Q: The target is a DUF3006 domain-containing protein from Haladaptatus: MTDENTSSPQTFTAVLDRFEEKQAVLLLESDGEIVDELVIQRNDIPESGRHQDAIFTVTIDGSTMVEIEYEPTETEERVDAAQEQFDRLARRPPDDTE

The starting antibody Fv, numbered sequentially along its heavy (H:) and light (L:) chains, is: VH: QVQLQESGPGLVKPSETLSLTCTVSGFLKIDSLYHWVRQAPGKGLEWLGVIFLKGQTIYNTPFTSRLTISVDTSKNQFSLKLSSVTAADTAVYYCARSLDFVIDHWGQGTLVTVSS VL: EIVLTQSPDFQSVTPKEKVTITCRASQSVGNFLHWYQQKPDQSPKLLIKHASTLASGIPSRFSGSGSGTDFTLTINSLEAEDAATYYCQQFDASPITFGQGTKLEIK

Backbone model:
């Protein structure tokens, strides 16, 4: 019964997890947690976001993706967050031994 | 959903190199750091080092001469090599991921025994 | 190197009691102090992040408090499944360090 799958569209933050030949796997996030996977055609990924860990907003109606948008600012923010973690550990503690 | 799994030989002879691989489900995440931590039997946790996917590493001071952490993004793996092992290197070895200054995911751990 | 000292090393406890574990850092770590639970033959599991924030999926009977150098993990109304070793860990500076652990056993 195909009509029983209708619901209001929902938006998710999605992370490009991997490519599998002609397909791409997105991990859907809600409230900071991975809640599902979405498999789409590789060429449906906006060209500017076809790279590791690119961030998207996806709109899903039922089980079908109806819209995808690359989020360059959020992508950069996540990369910067990793750099901040590393830089904190790389900083030299104040002492007189070196 | 994020899963890390250690693999490698469980028995290593003294003076040889201990070599382990951590396989991560999906891509290695550019927003994360990847760590190795070990725990000798009946003892506490000891951090070994960390790798950032841009290629940078930091090693805990006692290990700087013996430890190499590396990454292979095409295989979604990062690895540990610890040279010149002794019985003191017998431990459960964990790979782990950190995000937002928190180690939030750990592998299952693998016991490596150093023995003749 | 930042040394984390936990207290007590070991405690035998009765279910439904309140348990308090402390962690003292040799220098300020701000709120970069996290708590882990490790059950026998298992990997560590994140309980509390940034001193006081409950990690996803962790029961509300766990809580954390403190900042700087003095930190506390509290288990309100202990359950049998809480028998484990508990570690504090700092992410303020390299090397990342852990406390020596606190083992809780059920009477």
């Amino acid at each position: 019964m195909t009509d029983e799958n209708t619901s209001s569209p929902q938006t998710f933050t999605a992370v490009l997890d991997r490519f599998e030949e002609k397909q791409a796997v997105l991990l859907l996030e809600s409230d900071g947690e991975i809640v599902d996977e979405l498999v789409i055609q590789r060429n449906d990924i906006p060209e500017s976001g076809r790279h590791q860990d690119a961030i998207f907003t996806v709109t899903i109606d039922g089980s079908t993706m109806v819209e995808i948008e690359y989020e360059p600012t959020e992508t950069e923010e996540r990369v910067d967050a990793a750099q901040e973690q590393f830089d904190r550990l790389a900083r030299r503690p104040p002492d007189d031994t070196e | 959903q994020v899963q890390l799994q250690e693999s490698g030989p469980g028995l290593v002879k003294p003076s040889e190199t201990l070599s382990l691989t951590c396989t991560v489900s999906g891509f290695l995440k550019i927003d994360s750091l990847y760590h190795w931590v070990r725990q000798a039997p009946g003892k506490g946790l000891e951090w070994l080092g960390v790798i950032f996917l841009k290629g940078q590493t930091i090693y805990n001071t006692p290990f700087t001469s013996r430890l190499t952490i590396s990454v292979d993004t095409s295989k979604n793996q990062f690895s540990l090599k610890l040279s010149s092992v002794t019985a003191a290197d017998t431990a459960v070895y964990y790979c782990a991921r950190s995000l937002d200054f928190v180690i939030d995911h750990w592998g299952q751990g693998t016991l490596v025994t150093v023995s003749s | 190197e930042i040394v984390l000292t936990q207290s007590p090393d070991f405690q035998s406890v009765t279910p439904k009691e309140k348990v308090t574990i402390t962690c003292r850092a040799s220098q300020s770590v701000g709120n970069f102090l996290h708590w882990y639970q490790q059950k026998p033959d298992q990997s560590p599991k994140l309980l509390i992040k940034h001193a006081s924030t409950l990690a996803s999926g962790i029961p509300s009977r766990f809580s954390g408090s403190g900042s700087g150098t003095d930190f506390t993990l509290t288990i309100n109304s202990l359950e049998a499944e809480d028998a484990a070793t508990y570690y504090c860990q700092q992410f303020d500076a390299s090397p990342i360090t852990f406390g020596q652990g606190t083992k809780l056993e059920i009477k």

A: Every structure and effect described here is computed rather than measured.

Q: Does H:K29R + H:F101Y reduce binding to the target?

A: No, predicted binding increases, and this mutant becomes the running best. In CDR-H1, H:R29 keeps the lysine's salt bridge to target D53 but not to D17. In CDR-H3, H:Y101 still lies against target Q85 and R88 but leaves E84. H:K54 also loses its hydrogen bond to target Q83. These losses don't explain the gain, and neither mutation can be credited alone.

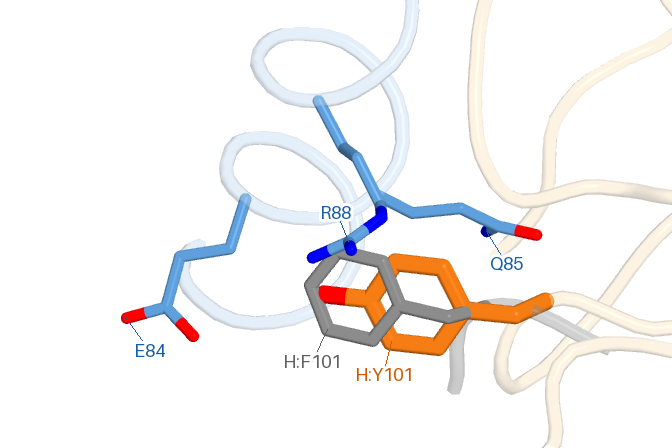
H:F101Y is shown with the old side chain gray, the new one orange, and target E84, Q85 and R88 blue. Here and below, any dashes link polar atoms that lie close in one sampled model; some don't hold up in repeat predictions, and the text doesn't count them.

Q: Is it true that H:G26I would leave binding unaffected?

A: No, binding is expected to drop, so the glycine stays. It only grazes target D17 and R18, whereas isoleucine rests against target I34. The added contact may not repay the loss of glycine's backbone freedom in CDR-H1.

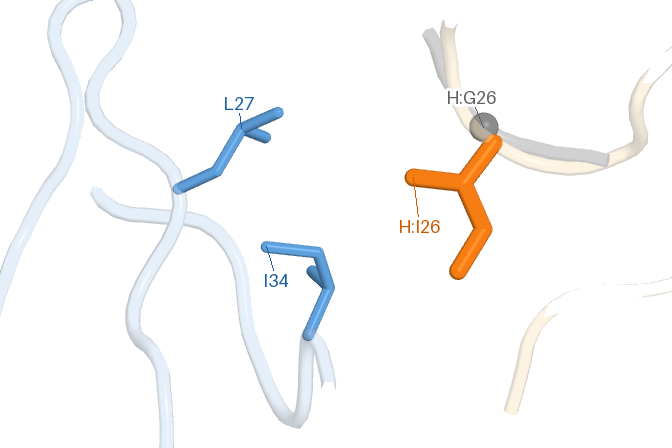
H:G26I appears beside target L27 and I34, with the old binder laid onto the new pose.

Q: Is L:S56K affinity-enhancing, affinity-reducing or affinity-neutral?

A: Affinity-neutral in the prediction, and it is not kept. This CDR-L2 serine brushes target E33, while lysine hydrogen-bonds to the backbone of target I34. A peripheral bond like this may be worth little more than one to water.

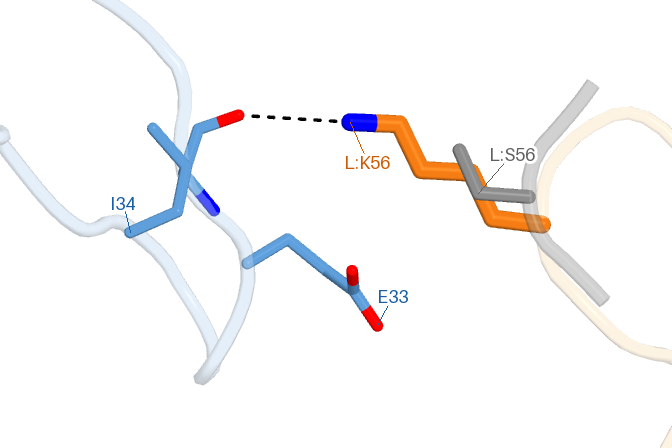
L:S56K is shown with target E33 and I34.

Q: Does H:I30A weaken binding?

A: No, it strengthens predicted binding and joins the running best. The CDR-H1 isoleucine touches target D53 and V79, and alanine keeps only the D53 contact. Elsewhere, L:D92 loses its salt bridge and hydrogen bond to target R91. The contacts offer no clear reason, though a smaller residue may let the loop settle more comfortably.

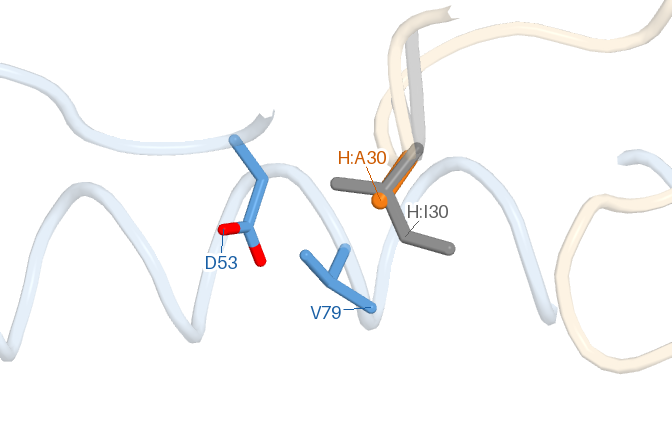
H:I30A is drawn beside target D53 and V79.

Q: Would H:R29D leave binding unaffected?

A: No, modelled binding falls sharply, so arginine stays. In the running best, H:R29 now lies against target V15, near the like-charged R78. Aspartate removes that repulsion but merely skims target I34. It is probably too short for the site, and poorly suited to the target's acidic D17 and D53.

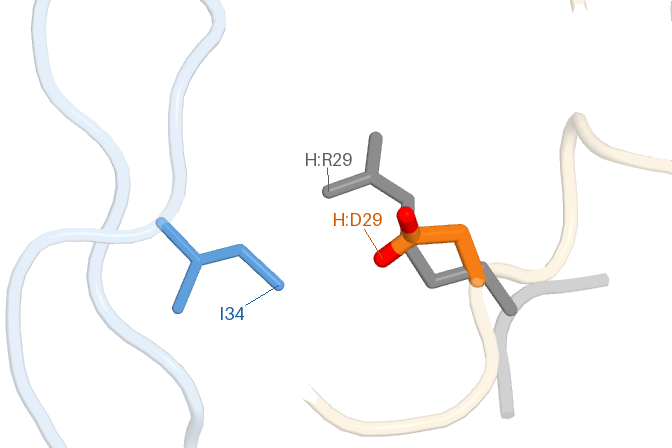
H:R29D appears with target I34, the old binder overlaid on the new pose.

Q: How would you categorise H:G26N?

A: Strongly affinity-reducing, by prediction, and it is discarded. Asparagine hardly reaches target I34. Next door, H:F27 loses its backbone hydrogen bond with target D17 and its packing against R18 and F19, while H:R29 gains a salt bridge to target E29. Both a polar and a hydrophobic replacement fare worse, suggesting that glycine helps position the loop.

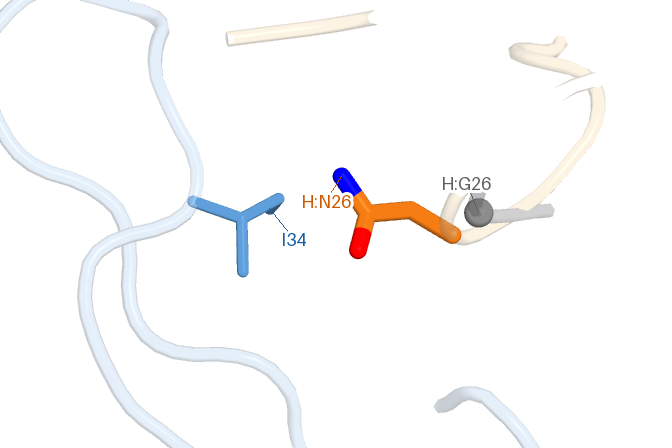
H:G26N is shown near target I34, with the old binder superposed on the new pose.

Q: Does H:Y101M reduce binding?

A: No, predicted binding holds, and tyrosine remains in the running best. Methionine still covers target Q85 and R88. Target Q85 loses its hydrogen bonds with this position and H:S98, and its contact with L:F91, while L:K49 gains a salt bridge to target E33. The retained packing and new bridge may offset the losses.

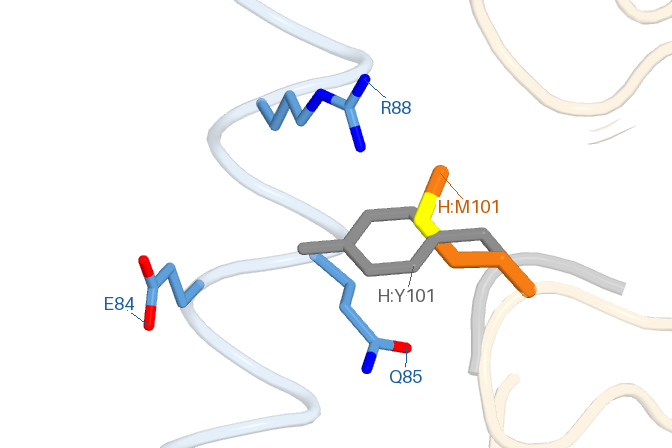
H:Y101M is drawn with target E84, Q85 and R88.

Q: Is it true that H:F27L + H:Y101F would leave binding unchanged?

A: No, computed binding drops steeply, and neither is kept. H:F27 nestles among target L16, D17, R18, F19 and Q52. Leucine gives up L16, F19 and the backbone hydrogen bond with D17. H:F101 preserves tyrosine's contacts and adds target E84. Target Q85 gains backbone hydrogen bonds from H:D31 and H:S98 but loses L:F91, and H:R29 leaves target V15. Losing the H:F27 ring is a plausible cause, but the pair doesn't isolate it.

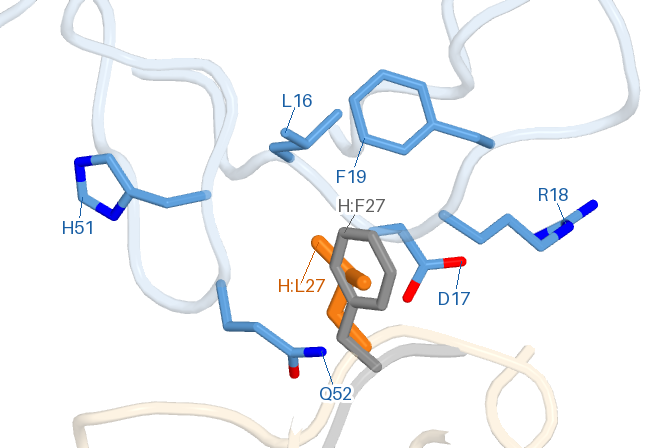
H:F27L is shown among target L16, D17, R18, F19, H51 and Q52.

Q: Which category fits H:Q56R: enhancing, reducing or neutral?

A: Affinity-enhancing, as modelled, and it is carried forward. This CDR-H2 position gives up a hydrogen bond to target Q83 and stays against F86. Farther away, H:R29 parts from target R78 and hydrogen-bonds to the backbone of target L16, Q52 and D53. The benefit may therefore be indirect, through a better seated CDR-H1.

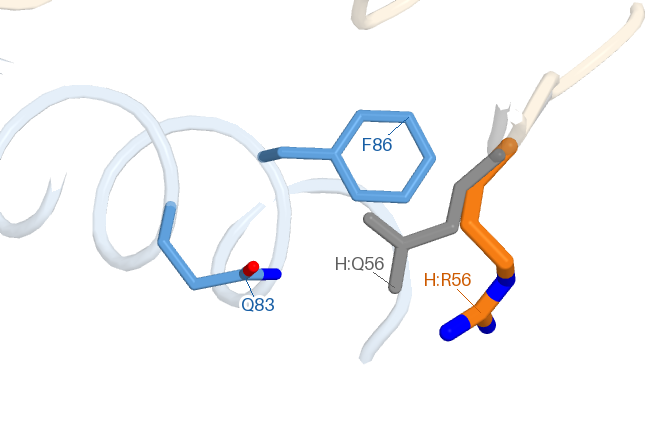
H:Q56R appears beside target Q83 and F86.

Q: Does H:F52D reduce binding?

A: Yes, the predicted loss is large, so phenylalanine stays. Its ring in CDR-H2 covers A82, Q83 and F86 on the target helix, while aspartate reaches only F86. H:R29 also loses its bonds to the target backbone and returns near R78, although H:D31 gains a salt bridge to R78. A charge probably suits this largely nonpolar patch of helix poorly.

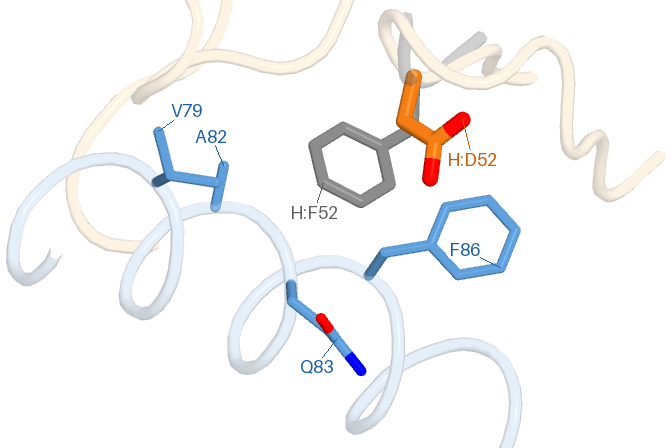
H:F52D is drawn with target V79, A82, Q83 and F86.

Q: Would binding be unaffected by H:R29Q?

A: No, it is expected to fall a long way, and the running best stands. Glutamine only brushes target V15, L16, D17 and Q52, making none of arginine's hydrogen bonds to the target backbone. New contacts elsewhere, including a salt bridge from H:D31 to target R78, don't compensate. Arginine's reach and hydrogen-bond donors seem important here.

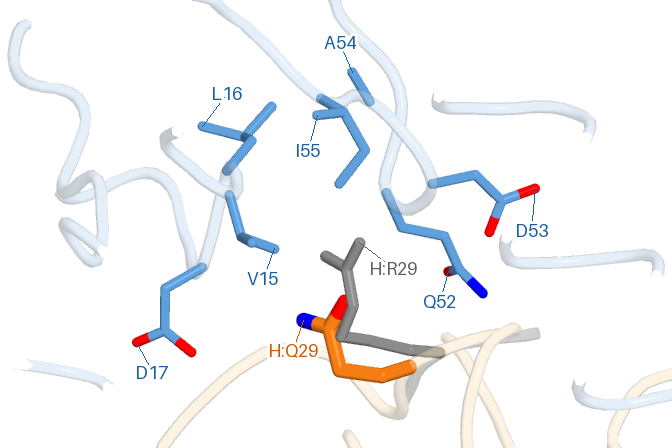
H:R29Q is shown amid target V15 to D17 and Q52 to I55.

Q: How would you classify H:D31Q?

A: Affinity-neutral by computation, so aspartate is retained. Both side chains lie against target R78 and V79. Glutamine adds hydrogen bonds to target D53 and T75, but H:R29 loses contact with target V15, and H:V50 with F86. The gains and losses may cancel.

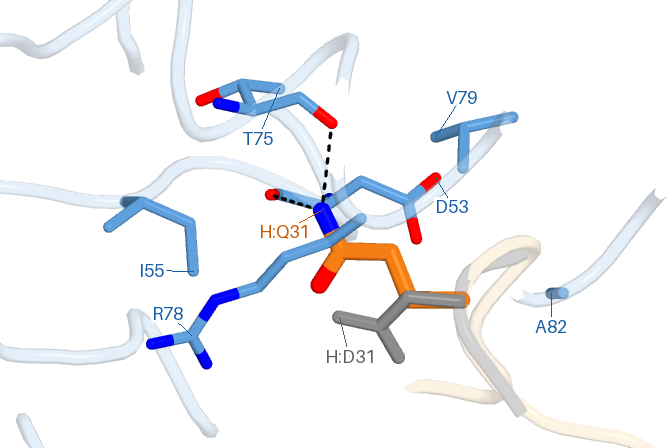
H:D31Q appears with target D53, I55, T75, R78, V79 and A82.

Q: Does H:L99I lower binding?

A: No, modelled binding is about the same, and leucine stays. Either isomer in CDR-H3 scarcely meets target Q85, so the branching probably matters little. H:V50 and H:R56 slip off target F86 without evident cost.

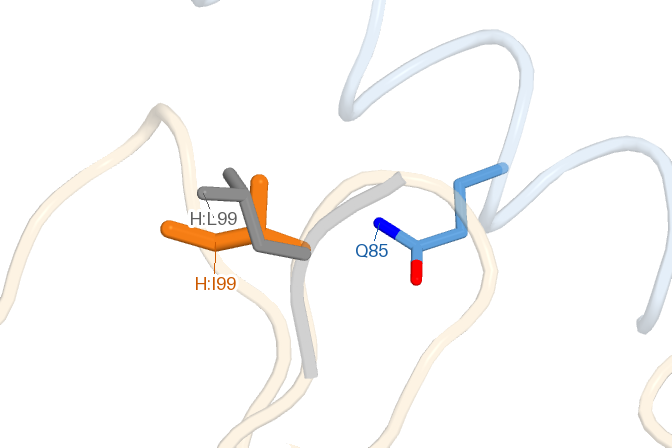
H:L99I is drawn next to target Q85.

Q: Is it true that H:F52S + L:S94G would leave binding unaffected?

A: No, predicted binding drops, and the pair is set aside. H:S52 loses the ring's packing and only grazes target F86. In CDR-L3, L:G94 trades packing against target L89 for a backbone hydrogen bond with it. H:R29 again loses its bonds to the target backbone as H:D31 pairs with target R78. The resemblance to H:F52D suggests the missing ring matters, though either mutation could contribute.

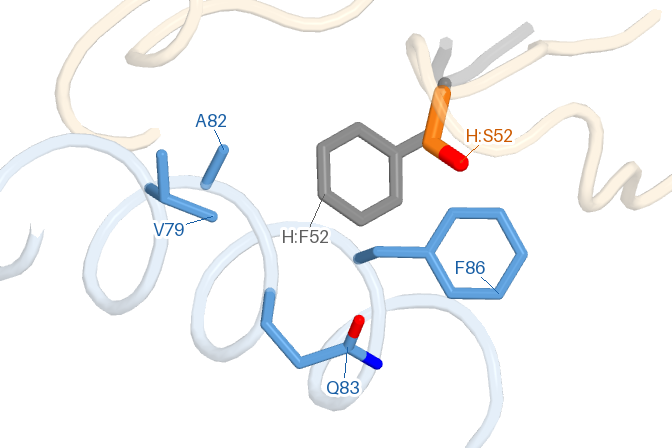
H:F52S is shown beside target V79, A82, Q83 and F86.

Q: Is H:A30I enhancing, reducing or neutral?

A: Affinity-reducing in the prediction, so alanine stays. H:A30 now touches target V79 and makes a backbone hydrogen bond to D53. Isoleucine contacts both but lacks that bond. As with H:I30A, the smaller residue is favored, perhaps because a branched side chain crowds the loop.

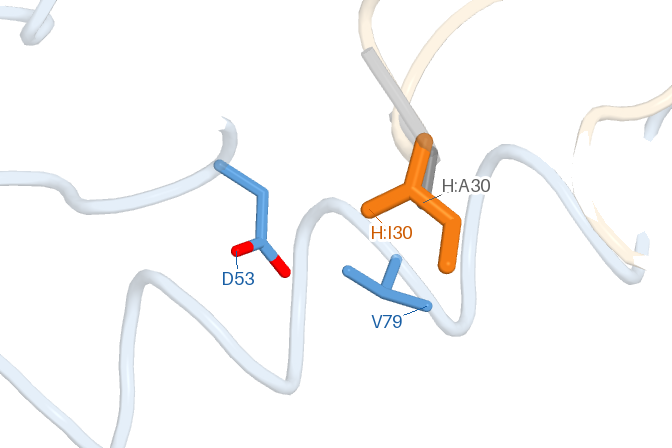
H:A30I appears with target D53 and V79.

Q: Which design is best overall?

A: The one carrying H:K29R + H:I30A + H:Q56R + H:F101Y, predicted to bind far better than the start, with a confidently modelled interface: VH: QVQLQESGPGLVKPSETLSLTCTVSGFLRADSLYHWVRQAPGKGLEWLGVIFLKGRTIYNTPFTSRLTISVDTSKNQFSLKLSSVTAADTAVYYCARSLDYVIDHWGQGTLVTVSS VL: EIVLTQSPDFQSVTPKEKVTITCRASQSVGNFLHWYQQKPDQSPKLLIKHASTLASGIPSRFSGSGSGTDFTLTINSLEAEDAATYYCQQFDASPITFGQGTKLEIK

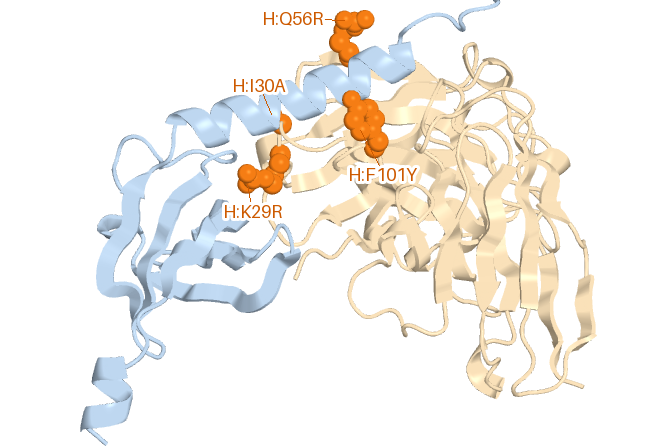
The whole complex shows the target in pale blue and the binder in pale orange, with side chains that differ from the start as orange spheres.

Q: What does this target want from a binder?

A: The predictions favor a grip on two areas. At the target's V15 to F19 strand and Q52 to D53 loop, they favor flexible H:G26, aromatic H:F27, long, hydrogen-donating H:R29 and small H:A30.

Along the target helix, they favor aromatic H:F52 and arginine at H:56, which surround F86 together with hydrophobic H:L33 and H:I58. Target Q85 and R88 accept either tyrosine or methionine at H:101. L:D92 pairs with target R88, and L:F91 and L:I96 cover L89, though no mutant tests those residues.

The predictions argue against adding a side chain at H:26, shortening H:R29, enlarging H:A30 or making H:F52 small and polar, and probably against removing the H:F27 ring. Extra hydrogen bonds from H:31 or L:56 bring no predicted gain.